# Nanobody mutations at a helix-and-loop site on a DUF3152 protein

The site on this DUF3152 domain-containing protein from Actinomycetes poses a problem of mixed chemistry. Across a short helix, neighbouring strands and loops, nonpolar side chains lie beside charged groups and exposed backbone. A binder has to cover the nonpolar surface without leaving polar groups buried and unpaired.

Target sequence: MVLATGGVLAGAPLFSGVSDRGALPVDVDQPRRPDAQVGPGLVGAQPVHPGAVVKRKEPRAVPEAGSGEFEVAAAPDLLPGSADVAYTVEVERPLPFTPAEVAREVEATLRDPRSWGGRLGVTLRRVEARPGLRILLATPATTDALCAPLDTAGRVSCRNGPLVVLNAVRWASAVPWYADAVSSYRTYVVNHEVGHALGRPHQRCPGPGSPAPVMQQQTYGLQGCRRSVWPSPAEVGGS

Starting nanobody (VHH) sequence: DVQLVESGGGLVQPGGSLRLSCAASESLSRFDVMAWYRQGPGEQRELVAVIGTLDYIKYADSVKGRFTISRDNAKNMVYLLMSNLRPEDTAVYYCNRLGYRPWGQGTQVTVSS

Here is the predicted structure of the unmutated complex.
Amino acid sequence: MVLATGGVLAGAPLFSGVSDRGALPVDVDQPRRPDAQVGPGLVGAQPVHPGAVVKRKEPRAVPEAGSGEFEVAAAPDLLPGSADVAYTVEVERPLPFTPAEVAREVEATLRDPRSWGGRLGVTLRRVEARPGLRILLATPATTDALCAPLDTAGRVSCRNGPLVVLNAVRWASAVPWYADAVSSYRTYVVNHEVGHALGRPHQRCPGPGSPAPVMQQQTYGLQGCRRSVWPSPAEVGGS
Amino acid sequence: DVQLVESGGGLVQPGGSLRLSCAASESLSRFDVMAWYRQGPGEQRELVAVIGTLDYIKYADSVKGRFTISRDNAKNMVYLLMSNLRPEDTAVYYCNRLGYRPWGQGTQVTVSS
Repeated sequence: MVLATGGVLAGAPLFSGVSDRGALPVDVDQPRRPDAQVGPGLVGAQPVHPGAVVKRKEPRAVPEAGSGEFEVAAAPDLLPGSADVAYTVEVERPLPFTPAEVAREVEATLRDPRSWGGRLGVTLRRVEARPGLRILLATPATTDALCAPLDTAGRVSCRNGPLVVLNAVRWASAVPWYADAVSSYRTYVVNHEVGHALGRPHQRCPGPGSPAPVMQQQTYGLQGCRRSVWPSPAEVGGS
Repeated sequence: DVQLVESGGGLVQPGGSLRLSCAASESLSRFDVMAWYRQGPGEQRELVAVIGTLDYIKYADSVKGRFTISRDNAKNMVYLLMSNLRPEDTAVYYCNRLGYRPWGQGTQVTVSS
């Protein structure tokens, strides 16, 4: 199986420092059985935001399928100078997330000094047009289609060439061990999938109680690690 | 940019067959995911069939067993063979390189007695 990923397909803009060769293995998390597993997810997640329960009238659920048409978030302030990675943030219609709100979260993560840009000295700039990397928030059906033949089962995100495909169900609800910290899960998945675009390989939990590497497939479980959403020093220093 | 042109639509009776074609203006990569979508009157565009890397194929439940997607990378063509057509298959059908723009203009399929 070879899903050749990377900007190589897209003519490789400033991804030159990020060879997709290092990411040839498809970087989608292997699906676990559905979240029918009860335990922690239901126990801790429902009132995870007691004072800020999003007032969602039913059905504020993420639709299973969408149009395949993506709306690009406006980039009202262009950063001067060239960037090593120009990226867009795009949201599939009719997902219940605005492009602007998704872009703010993604950009906040990627600008943080703890993220790949700060740790590797790589400049990532959000743009409205002509990106080298496209960050797409997609319905489960569109994610599965873009991530095939890996079985995403509508539950995981992936990287496909210049596309980082974020699964909207996970964006909305995370996984049980992140249920009380959905924004942290969003930080993790952005760093994880962008890490693949920068050539970073998957990592395993280095031992119980350790912080999970951001390149660990935390959507499948923590394997005894503590959840962690930023690149670790080891992930910065090596491959 | 890859331009896509759909053709082969038309008026057909229930139970009939049509073959839609999608011509790409330049070579498609073996990593491109090609899809057929359709949009009925007043409805949102919906995914009908996908052919992806390693010729992975998936169909919407509503068309499974009746529609067949295929492609010929040497000719830069994607096809949708539609059999046993029903009135609810009436829609504009679009070919798309999934995740990319532009969309083609679409081809109308009308299933009517």

All structures are computed, and every verdict on binding comes from a prediction rather than a measurement. Numbering is sequential along each chain and follows no antibody scheme.

In the starting model, the binder's CDR3 sets L98 against the target helix, and G99 makes a backbone hydrogen bond to target R134. CDR2 meets the helix and the loop after it, while framework residues Y37, R45 and W103 cover the target's S67–E69 loop. Each candidate is compared with the working design, the best sequence up to that point.

## 1. G99→T

G99→T, in CDR3, is predicted to be tolerated, with no clear gain. Threonine keeps glycine's backbone hydrogen bond to target R134, bonds to it through the side chain as well, and reaches target F70, L136 and L146. However, the pose shifts, and binder Y37, L98 and Y100 lose contact with target G68, A145 and L163, respectively. Gains and losses may cancel, and the mutation is not kept.

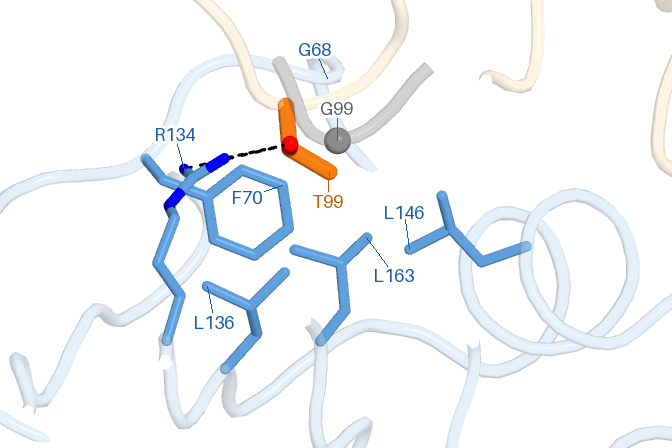
G99→T near target F70, R134, L136 and L146, with the old side chain gray, the new one orange and target residues blue. Here and below, any dashes link polar atoms that lie close in one sampled model; the discussion ignores those that don't recur across predictions.

## 2. L54→G

L54→G, in CDR2, is predicted to be harmless but no improvement. Leucine only grazes target P149, and glycine makes no lasting contact, so there is probably little to lose. L54 stays.

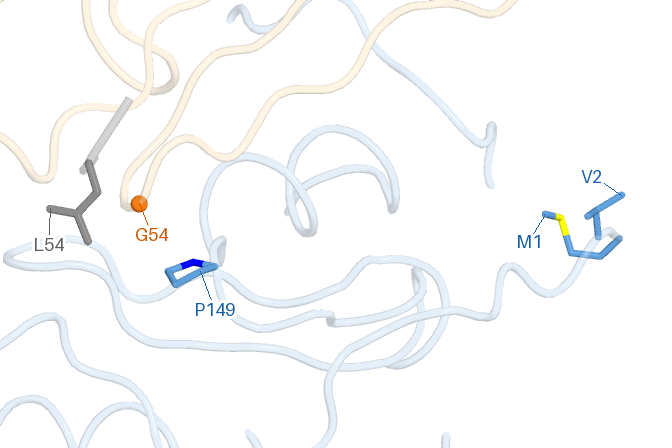
L54→G with target M1, V2 and P149.

## 3. Y100→M

With Y100→M in CDR3, predicted affinity falls. Tyrosine rests against L163 on a target strand, whereas the methionine variant cannot be placed reliably. A flat ring may suit this surface better than a flexible chain, and Y100 is retained.

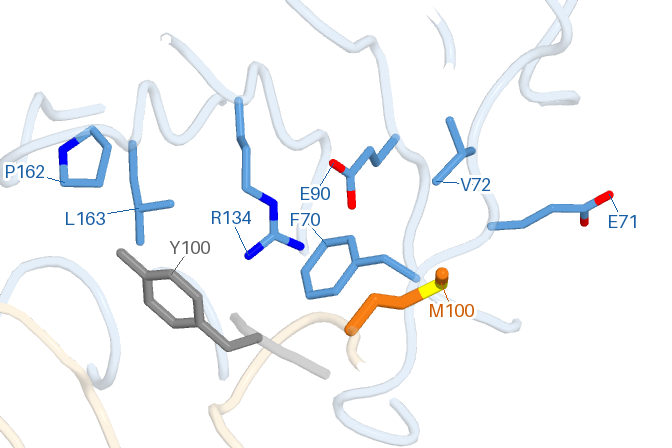
Y100→M with target F70, R134, P162 and L163.

## 4. G99→A

G99→A is predicted to be strongly advantageous. The backbone hydrogen bond to target R134 persists, and the new methyl group meets L146 on the target helix. Alanine plausibly fills a small nonpolar space and stiffens CDR3 without the rearrangement seen with threonine. This candidate becomes the working design.

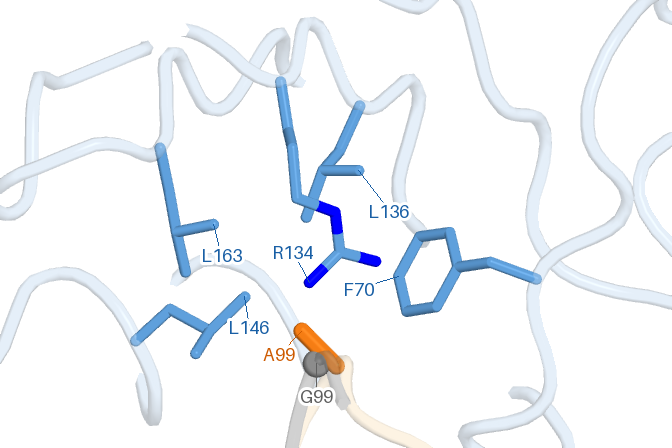
G99→A among target F70, R134, L136 and L146.

## 5. F31→N

Predicted affinity rises with F31→N, in CDR1. Phenylalanine touches target A23, outside the main site, while asparagine has no steady partner. The binder repositions, so that target A145 gains contact with binder Y56 and loses it with binder L98. Releasing the outlying contact may let CDR2 settle onto the helix. N31 is carried forward.

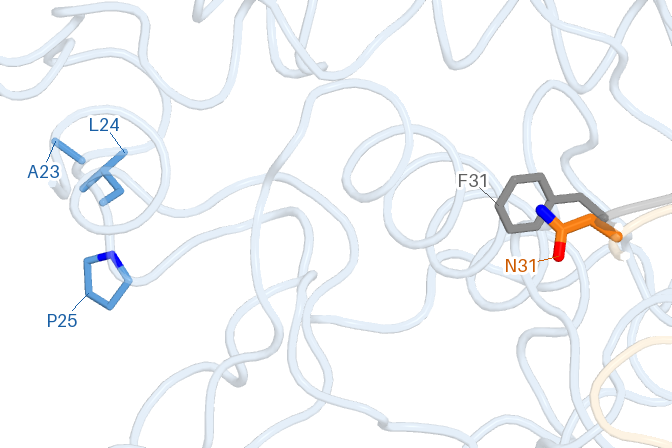
F31→N beside target A23, L24 and P25.

## 6. L98→T

L98→T, in CDR3, is predicted to be severely damaging. Leucine spans T142 and L146 of the target helix, but threonine reaches only L146, and the pose moves. The shorter, more polar side chain probably covers this face of the helix poorly. The working design keeps L98.

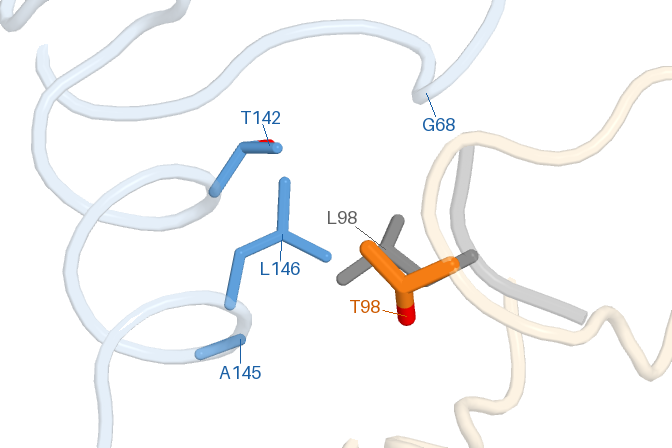
L98→T with target T142, A145 and L146.

## 7. L98→F

The candidate carrying L98→F is predicted to bind much worse. No dependable pose emerges to compare with leucine's fit against target T142 and L146. Taken with the threonine result, this suggests that shape matters as well as hydrophobicity, and that a rigid ring is too bulky. The mutation is discarded.

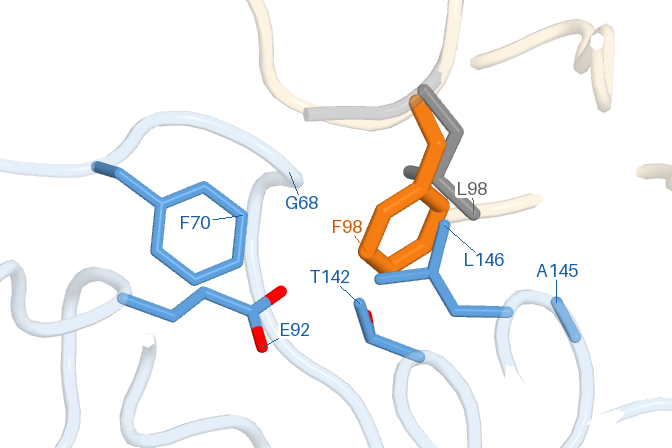
L98→F laid onto the earlier design's pose, near target F70, T142, A145 and L146.

## 8. V50→P

V50→P, in CDR2, is predicted to be helpful. Both residues lie against target A145, but the pose adjusts, bringing binder Q44 to target P94 and binder T53 to target P149. Proline restricts the backbone, so the benefit may come from how it seats the binder as a whole. P50 joins the working design.

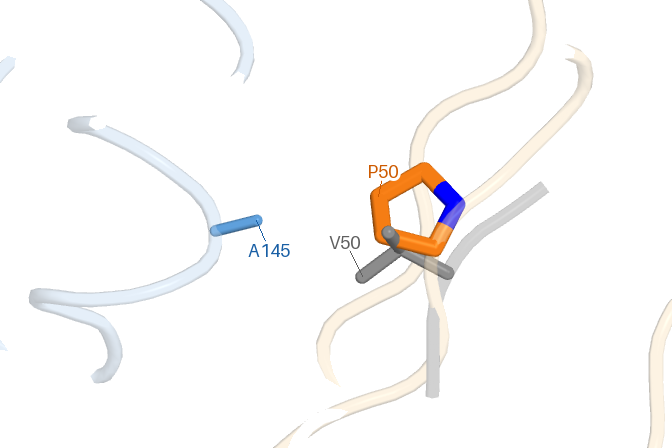
V50→P next to target A145.

## 9. I57→L

Predicted affinity falls with I57→L, in CDR2. Neither isomer engages the target steadily, yet binder T53 separates from target P149. Moving the side-chain branch may alter the loop's shape, though direct contacts do not explain the result. I57 remains.

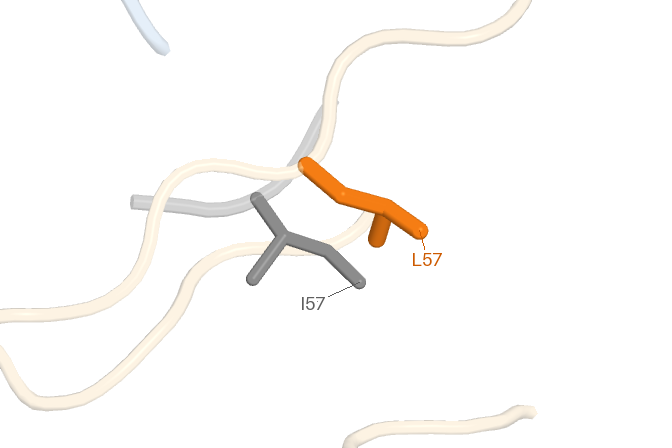
I57→L, with no target residue close enough to be drawn.

## 10. Y56→K

Y56→K, in CDR2, is predicted to be harmful. Tyrosine lies across target D144, A145 and A148, whereas lysine merely brushes target D151. Binder L54 picks up target A148, but binder T53 loses target P149. Despite the acidic residues nearby, a broad ring appears more useful here than a positive charge, and Y56 is kept.

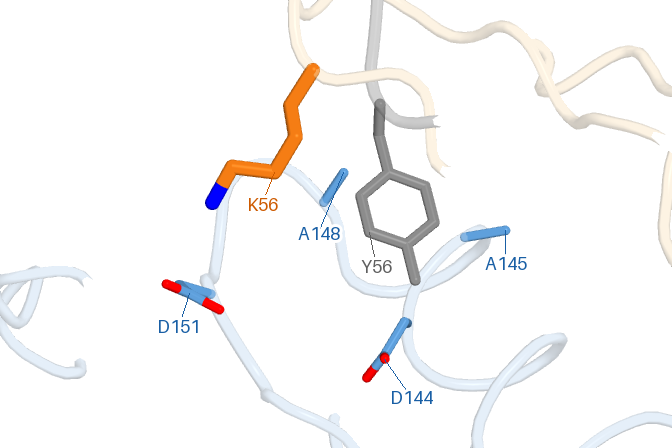
Y56→K with target D144, A145, A148 and D151.

## 11. T53→A

T53→A, in CDR2, leaves predicted affinity about level. Threonine's contact with target P149 dwindles to a light touch on target A148 and P149, and binder Q44 leaves target P94. The contacts that arrived with P50 therefore seem dispensable and are unlikely to explain its benefit alone. The working design is unchanged.

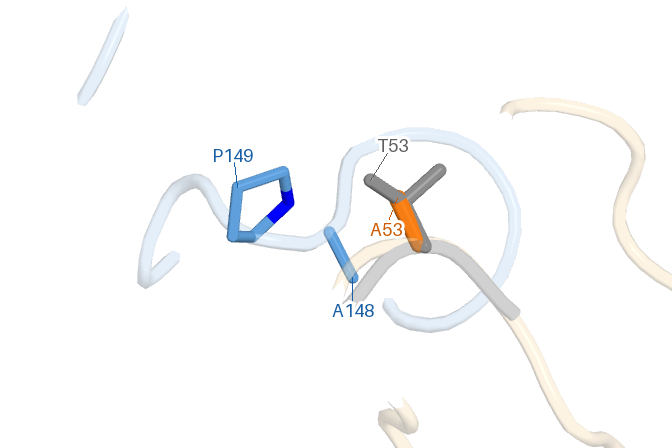
T53→A beside target A148 and P149.

## 12. K58→M

The K58→M candidate, altered in CDR2, is predicted to bind worse. Lysine forms a salt bridge with target D144 in the starting model, but has no steady partner in the working design, and methionine finds none either. The pose shifts: the binder's framework loses contacts with target S67 and P94, while new ones appear, including a salt bridge from binder R101 to target E90. Longer-range attraction to acidic target residues might favor lysine, but the contacts leave the cause unclear. K58 stays.

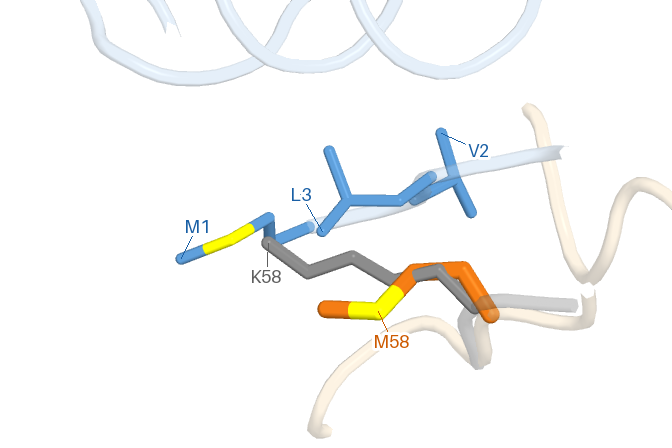
K58→M with the old binder laid onto the new pose, near target M1, V2 and L3.

## 13. A99→G

The reversion A99→G is predicted to be damaging. The backbone bond to target R134 survives, but the contact with target L146 disappears. As the pose moves, CDR2 loses contacts with target D144 and P149, although binder R101 regains a hydrogen bond to the backbone of target F70. This supports a role for the methyl group, and A99 is retained.

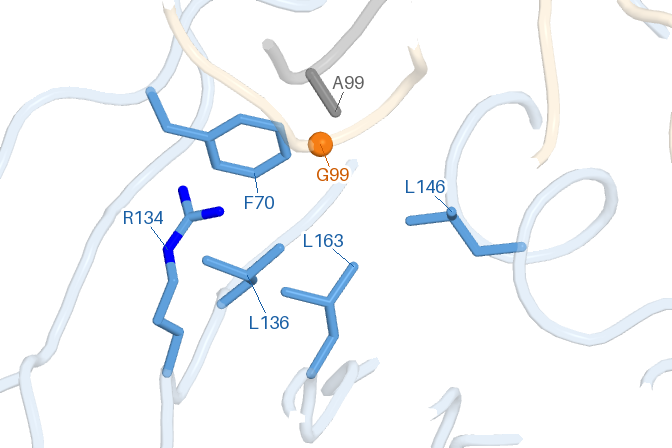
A99→G with target F70, R134, L136 and L146.

## 14. A99→V

With A99→V, predicted affinity falls. Valine preserves alanine's contacts and adds target F70 and L136, but binder Y100 loses target L163 and binder T53 loses target P149. Like threonine, this β-branched residue touches more of the target while apparently displacing its neighbour Y100. Alanine stays.

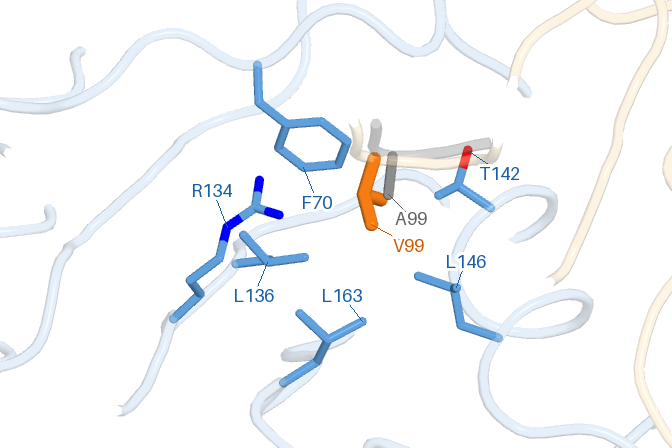
A99→V among target F70, R134, L136, L146 and L163.

## 15. R101→I

R101→I, in CDR3, is predicted to be very harmful. Arginine only skims target E69 and F70, and isoleucine holds no contact. Binder T53 trades target P149 for a hydrogen bond to the backbone of target A148. These small changes do not account for so large a loss, though removing a positive charge near target E69 may contribute. R101 is kept.

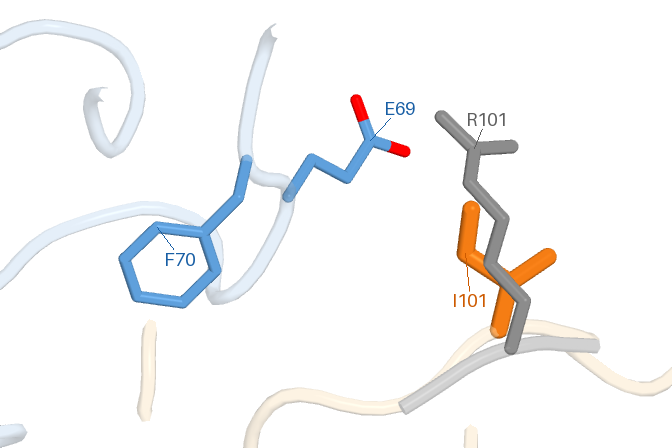
R101→I near target E69 and F70.

## The resulting design

The best design overall carries F31→N + V50→P + G99→A. It is predicted to bind much better than the starting nanobody, and its interface is modelled with confidence.

Final sequence: DVQLVESGGGLVQPGGSLRLSCAASESLSRNDVMAWYRQGPGEQRELVAPIGTLDYIKYADSVKGRFTISRDNAKNMVYLLMSNLRPEDTAVYYCNRLAYRPWGQGTQVTVSS

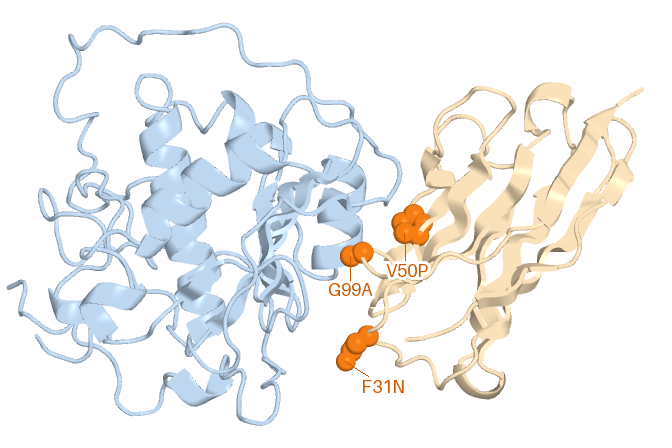
The final complex, with the target pale blue, the binder pale orange and the side chains of F31→N + V50→P + G99→A as orange spheres.

## What this target wants from a binder

The predictions favor a closely fitted CDR3: leucine at 98 against target T142 and L146, alanine at 99 touching target L146 with its backbone bonded to target R134, and tyrosine at 100 against target L163. In CDR2, they favor proline at 50 and tyrosine at 56 around target A145. Framework Y37, R45 and W103 cover target S67 and G68, but are not varied here.

Residues with little direct contact also matter. The models prefer asparagine to phenylalanine at binder position 31, isoleucine to leucine at 57, and positively charged K58 and R101 to the nonpolar replacements tried. Positions 53 and 54 tolerate smaller side chains.

The predictions argue most strongly against threonine or phenylalanine at 98 and isoleucine at 101. They also disfavor flexible chains in place of the tyrosines at 56 and 100, and glycine or β-branched residues in place of A99, where fit appears to count for more than added contacts.